Interviewer: The target is a hemerythrin-like domain-containing protein from Actinomycetes.

Its sequence is: MSTVDDITALILDDHAAFRRGFARLDDARDEQELLAIWEALALHLDIHAEAEEAILYPHLVKHGDDGEDETADAIGDHNKIRDAIAESKLHPVGSKPWWEAVGTARKENSEHLAEEEDEALPDFRRHASFDLRAELGQRWLTFYGEHKNGRDLPFRDKDPQGYVADHR

The starting minibinder is: MSEEERRLEEILEKLFRIRDALEDIIVKLFALGKGEKVVEMTDKVFDLYIAVMAAIFKVKQLIEEARERARRESGGGEEEEQ

The two are predicted to dock like this:
Amino acid sequence: MSTVDDITALILDDHAAFRRGFARLDDARDEQELLAIWEALALHLDIHAEAEEAILYPHLVKHGDDGEDETADAIGDHNKIRDAIAESKLHPVGSKPWWEAVGTARKENSEHLAEEEDEALPDFRRHASFDLRAELGQRWLTFYGEHKNGRDLPFRDKDPQGYVADHR
Amino acid sequence: MSEEERRLEEILEKLFRIRDALEDIIVKLFALGKGEKVVEMTDKVFDLYIAVMAAIFKVKQLIEEARERARRESGGGEEEEQ
């Protein structure tokens, strides 16, 4: 069966996009550009987290070797990233506290990506057929189409243990 | 590298350039603000971005299939259909 829409490949492409986005922040020439780059990046981060929570993590919870712990940790990481994005909006762009919030998001995202790439994604692949990966990849693309520009997503924190209990 | 694989790699490189351009366009549209017409344009560029990412994924799969065919056809020498 084809793996043309493998969800893990789509997730890894997003991870590369986040790294490019943070690199663009380092090269911004003024506050207008800085804000525009950050708004685009932060939105992408938030949609990505919602997509993983809607599509990947339910299967990881049910089938992963360490799926419940991996998912609880990942939800906690997503909450920290969402909270840092929200915190950045409370401060003038380019101010010290704005950079502290962006820096928190950057740090938490970098650590989360490493753990996901090293642990959760390999765990998912050990239990997911190629047909399943392709099915979830199609759902991923549909999710992005349905929620483009953040439409119809609340970006709310989730209780990690409650999430796991609901998807067990 | 087979001729099919080479052609697919060229297509992939062009898709990466389009992806990069779309990412840059999205940033620029955000810089223009949140007016209704700007948001509508941003929405359309998101559609293009999603389509390009889907195409990139498909081309990567086709490259892997082409590599497998080329390996069987040239490296395997001993296959019956040879």

Designer: All structures and binding effects here are computed predictions, presumably reasonable but not measured.

Interviewer: With the starting binder as the reference, in which direction does p.Glu23Lys + p.Asp43Tyr push binding?

Designer: Downward, by prediction. In the reference, binder Glu23 forms a salt bridge with target Arg20, and binder Asp43 rests against target Lys148. The variant cannot be placed reliably, and this pair alone cannot show which mutation is responsible.

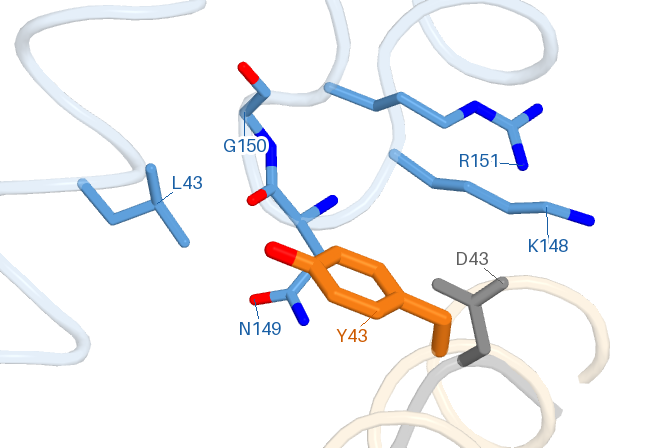
Mutation p.Asp43Tyr is overlaid on the reference pose, old side chain gray and new orange, with target Lys148, Asn149 and Arg151 in blue. Dashes in these pictures mark polar contacts in a single prediction; the text follows the consensus of the predictions, so the two can differ.

Interviewer: How does p.Asp47Tyr look for binding?

Designer: Unremarkable, with predicted binding about unchanged. The binder trades its salt bridge with target Lys148 for packing against Gly145, and loses contact with target Val4. That bridge appears replaceable, but the reference stays.

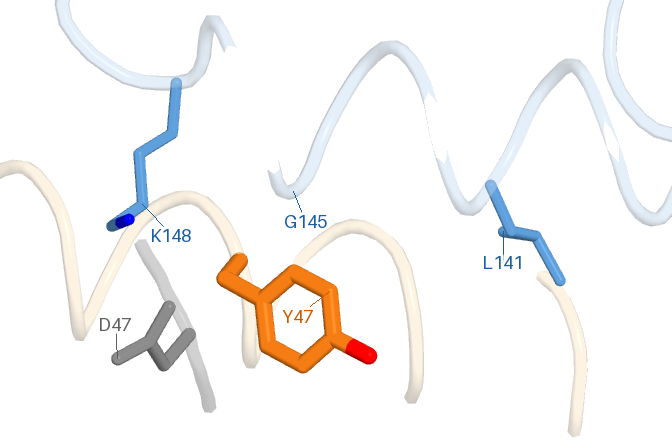
Mutation p.Asp47Tyr appears with target Leu141, Gly145 and Lys148.

Interviewer: Choose one label for p.Ala54Ile: beneficial, detrimental or neutral.

Designer: Detrimental, as modelled. The alanine only grazes target Leu141, and isoleucine leaves no dependable binding arrangement. There may be too little room for a branched side chain.

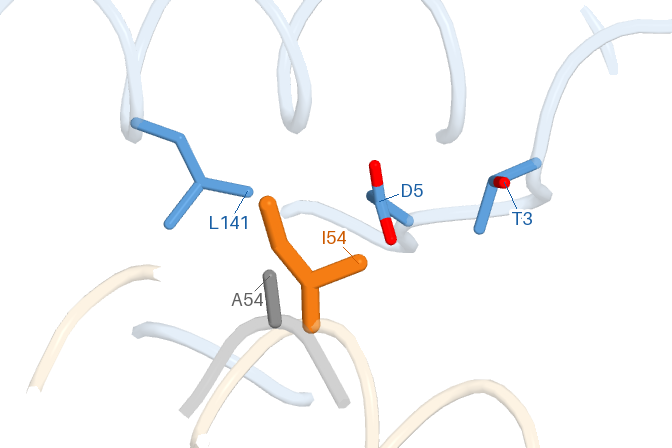
Mutation p.Ala54Ile appears with target Thr3, Asp5 and Leu141.

Interviewer: Is p.Arg19Glu + p.Ile50Tyr likely to make the binder stickier?

Designer: No, it is predicted to be less sticky, with its placement uncertain. Glutamate should relieve repulsion between binder Arg19 and target Arg20, while tyrosine may crowd the spot where binder Ile50 meets target Tyr144. Their effects cannot be separated.

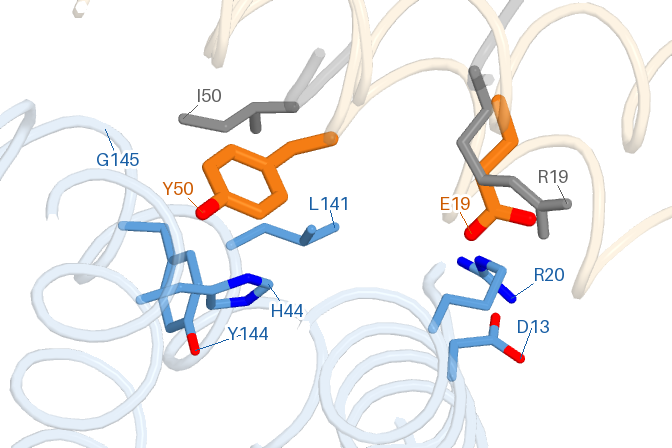
Mutations p.Arg19Glu + p.Ile50Tyr appear with target Arg20 and Tyr144.

Interviewer: Which way does p.Phe30His move binding?

Designer: Downward, in the prediction. The phenylalanine lies across target Ala36, Glu39, Ala40 and Leu43. Smaller, more polar histidine probably suits this largely nonpolar helical patch less well, though its own contacts are uncertain.

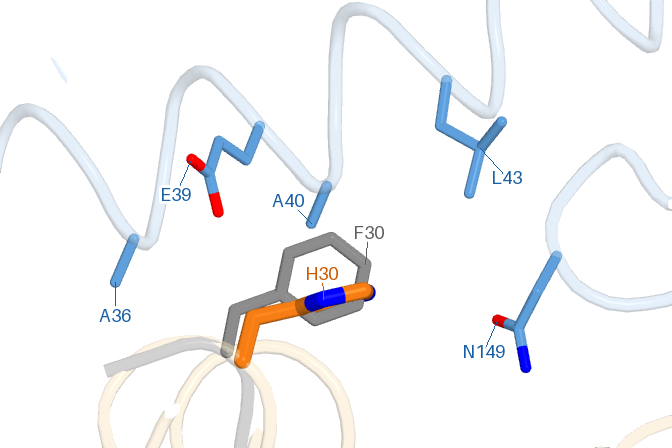
Mutation p.Phe30His appears with target Ala36, Glu39, Ala40 and Leu43.

Interviewer: How does p.Glu23Lys look by itself?

Designer: Poor; predicted binding deteriorates, so this mutation is harmful even without the change at binder position 43. No trustworthy pose emerges, but lysine presumably turns attraction to target Arg20 into repulsion.

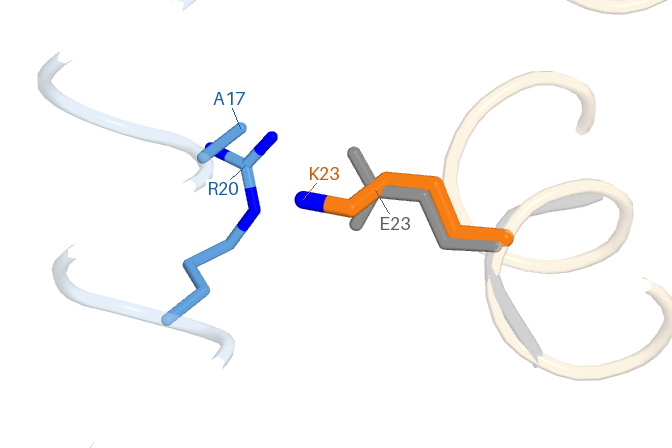
Mutation p.Glu23Lys is overlaid on the reference pose beside target Ala17 and Arg20.

Interviewer: Is p.Phe46Met beneficial, detrimental or neutral?

Designer: Beneficial, as computed, and this design becomes the reference. Both side chains lean on target loop residues Lys148 and Asn149, so the contacts don't explain the gain. Flexible methionine may simply fit the loop better.

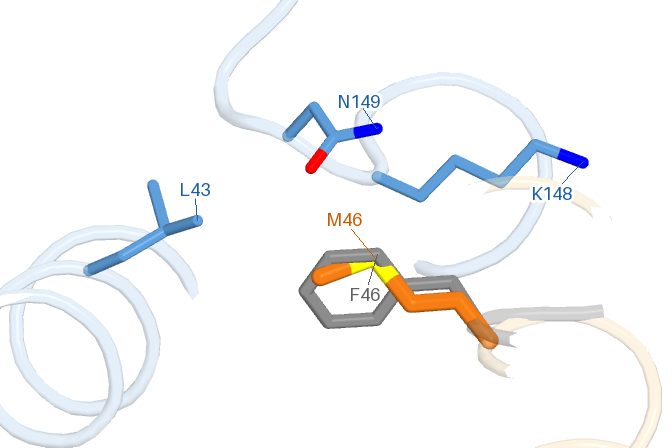
Mutation p.Phe46Met appears with target Leu43, Lys148 and Asn149.

Interviewer: Should p.Lys34Ala make the binder stickier?

Designer: No, it is expected to be far less sticky. Lys34, in the binder's loop, forms a salt bridge with target Glu39 that alanine cannot make. The variant has no convincing pose, suggesting that this pairing anchors the loop.

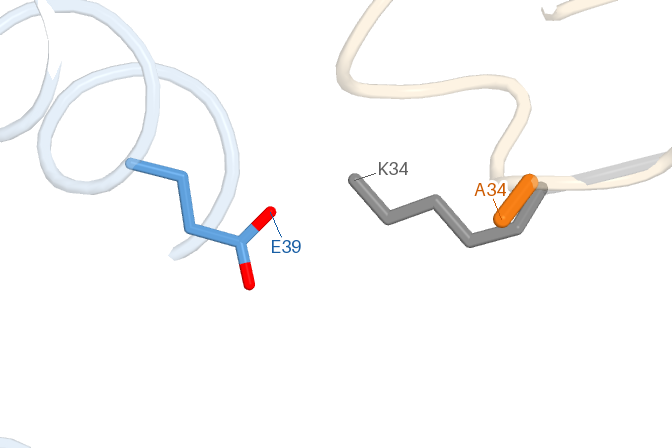
Mutation p.Lys34Ala appears with target Glu39.

Interviewer: In which direction does p.Ile50Val + p.Lys58His push binding?

Designer: Sharply upward, by prediction, and both mutations join the reference. Valine keeps isoleucine's contact with target Tyr144, and histidine brushes target Asp5 where lysine has no steady partner. Binder Met53 gains packing against target Leu141 and Tyr144, while binder Asp43 stops resting on target Lys148. The smaller valine may let the helices settle together, but neither mutation can take sole credit.

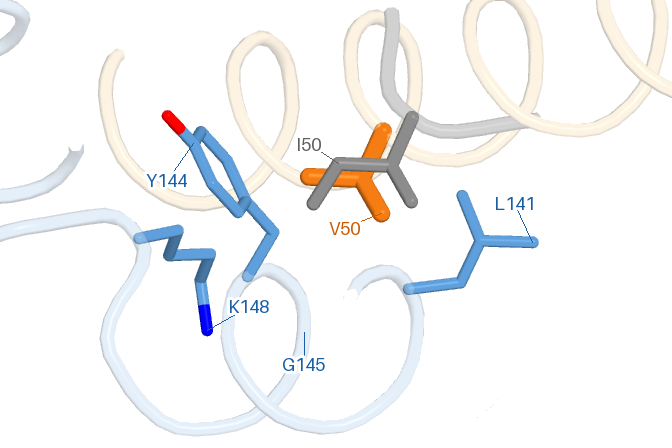
Mutation p.Ile50Val appears with target Leu141, Tyr144 and Lys148.

Interviewer: How does p.Ile26Gly look?

Designer: Very poor; modelled binding deteriorates greatly, and the binder's placement becomes unclear. The isoleucine's faint contact with target Ala40 hardly explains that. Glycine may destabilize the binder's first helix or leave a hole in its internal packing.

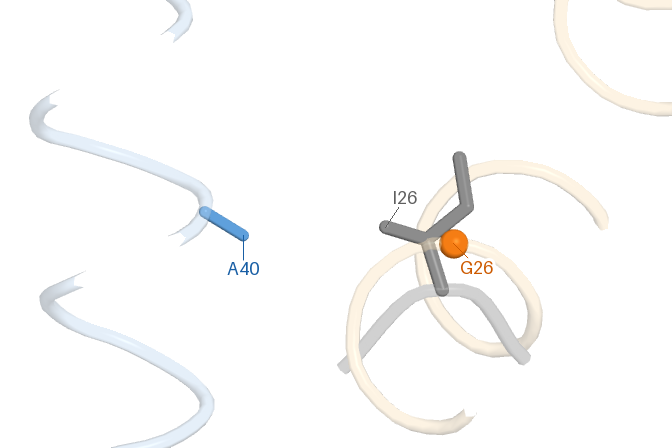
Mutation p.Ile26Gly appears with target Ala40.

Interviewer: Which label fits p.Val27Ile: beneficial, detrimental or neutral?

Designer: Neutral, in the prediction. Either side chain nestles against target Arg24, Ala36 and Ile37. Binder Glu23 gains a salt bridge to target Arg24, and binder Phe57 reaches target Gly137, without evident benefit. The reference keeps valine.

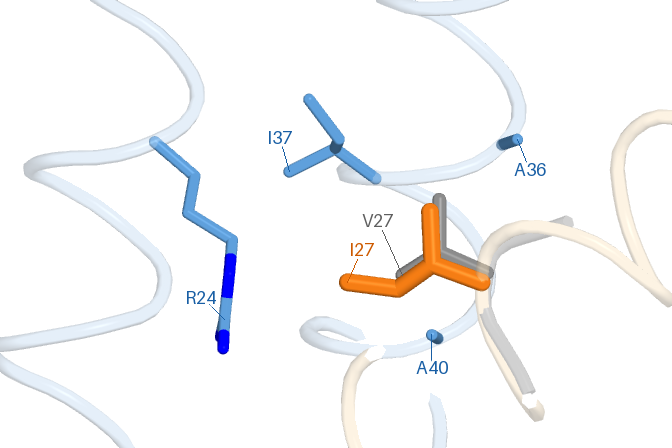
Mutation p.Val27Ile appears with target Arg24, Ala36 and Ile37.

Interviewer: Is the binder likely to be stickier with p.Asp43Ser?

Designer: No, far less sticky, as computed. In the current reference, the aspartate hydrogen-bonds to target Asn149 and forms a salt bridge with target Arg151. Serine only skims target Lys148 and Asn149, probably lacking the reach and charge to hold this loop.

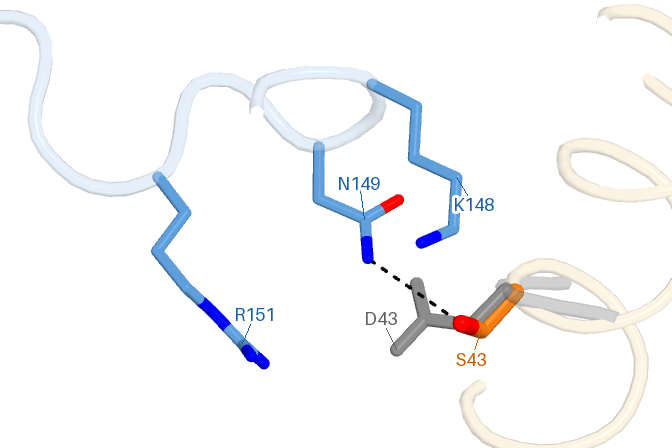
Mutation p.Asp43Ser appears with target Lys148, Asn149 and Arg151.

Interviewer: Where does p.Glu23Arg + p.Tyr49Met send binding?

Designer: Steeply downward, by prediction, with no reliable pose. Arginine puts a positive charge where glutamate pairs with target Arg20, echoing the lysine result. Replacing binder Tyr49, which lightly touches target Ala17, Arg20 and His44, may also contribute.

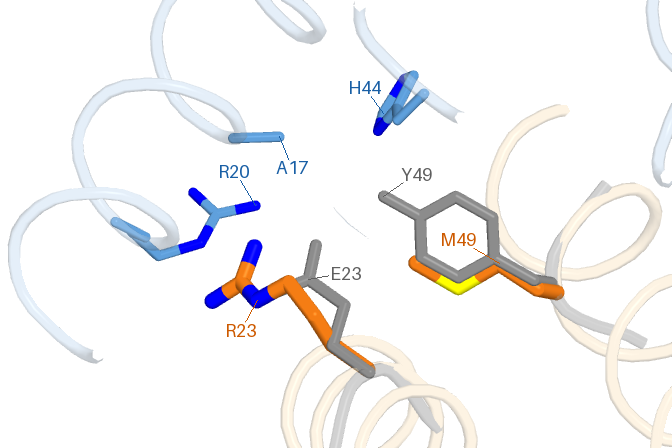
Mutations p.Glu23Arg + p.Tyr49Met are overlaid on the reference pose beside target Ala17, Arg20 and His44.

Interviewer: What is the outlook for p.Phe30Tyr?

Designer: Very poor; predicted binding falls a long way. The ring still meets target Ala36 and Ala40 but loses Glu39, and binder Asp24 and Val27 both lose hold of target Arg24. Together with the histidine result, this suggests that the site tolerates polar rings badly.

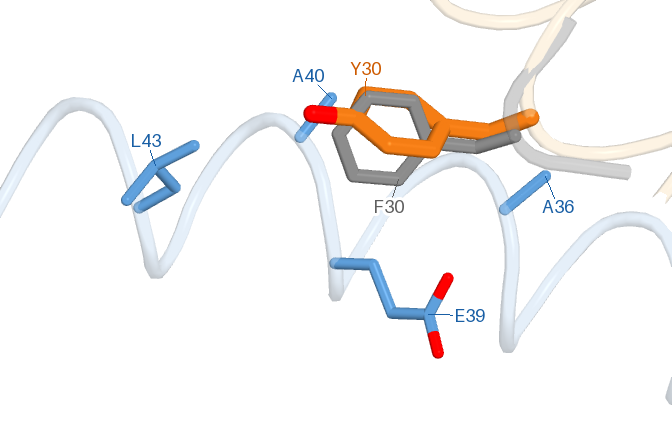
Mutation p.Phe30Tyr appears with target Ala36, Glu39 and Ala40.

Interviewer: Would you call p.Lys60Arg beneficial, detrimental or neutral?

Designer: Beneficial, as modelled, and it enters the reference. Arginine keeps the salt bridge to target Asp13 and adds packing against target Asp5 and Ala9, perhaps through its longer reach. Binder Phe57 gains target Gly137 and Gln138, and binder His58 hydrogen-bonds to that glutamine. These gains apparently outweigh binder Asp43 losing its hydrogen bond to target Asn149 and binder Met53 leaving target Leu141.

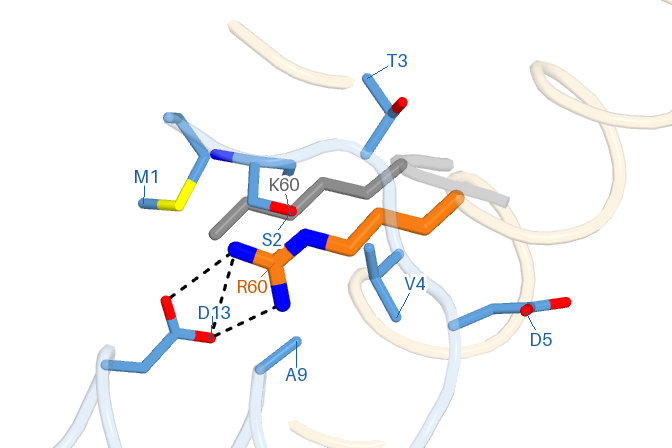
Mutation p.Lys60Arg appears with target Asp5, Ala9 and Asp13.

Interviewer: Is p.Asp47Phe + p.Ile56Leu likely to add stickiness?

Designer: No, it is predicted to reduce it. Phenylalanine touches target Lys148 without aspartate's salt bridge, while leucine, like isoleucine, just grazes target Asp13. Binder Tyr49 gains contact with target His44, but binder His58 loses its hydrogen bond to target Gln138. Since tyrosine is tolerated at binder position 47 in an earlier design, the missing bridge alone is a doubtful explanation, and neither mutation can be singled out.

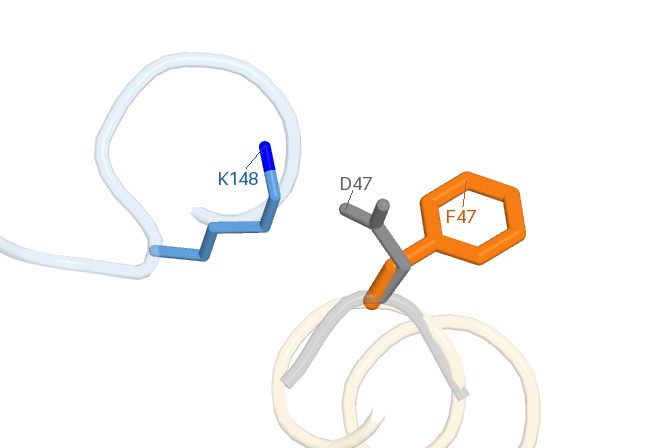
Mutation p.Asp47Phe appears with target Lys148.

Interviewer: Which design is best overall?

Designer: The one carrying p.Phe46Met + p.Ile50Val + p.Lys58His + p.Lys60Arg. It is predicted to bind far better than the start, with a confidently modelled interface.

Its sequence is: MSEEERRLEEILEKLFRIRDALEDIIVKLFALGKGEKVVEMTDKVMDLYVAVMAAIFHVRQLIEEARERARRESGGGEEEEQ

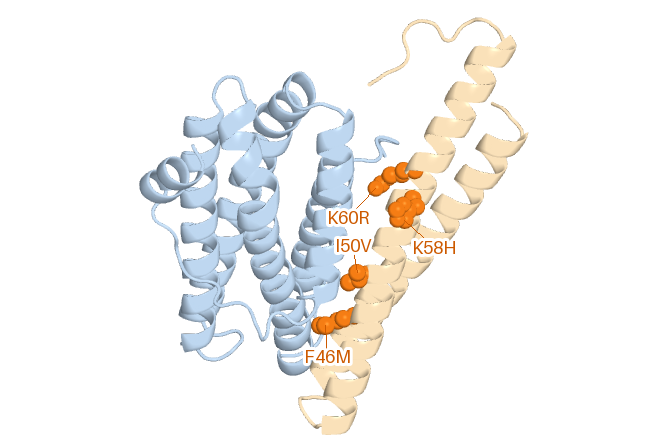
The whole complex shows the target in pale blue and the binder in pale orange, with side chains that differ from the start as orange spheres.

Interviewer: What does this target want from a binder?

Designer: The predictions favor nonpolar packing flanked by complementary charges. On the binder's first helix, that means acidic residues at 20, 23 and 24 facing target Arg20 and Arg24, valine or isoleucine at 27, and phenylalanine at 30 over target Ala36 and Ala40. Binder Ile26 probably supports the fold, and binder Lys34 supplies a positive partner for target Glu39.

On the second helix, they favor aspartate at 43 for target Arg151 and methionine at 46 against the same loop. The binder's compact Val50 and Ala54, along with Met53 and Phe57, cover the surface around target Leu141 and Tyr144. Binder His58, favored only in combination with Val50, reaches target Gln138, and binder Arg60 pairs with target Asp13.

They argue against a positive charge at binder position 23, glycine at 26, polar rings at 30, removing the charges at 34 or 43, and extra bulk at 54 or possibly 50.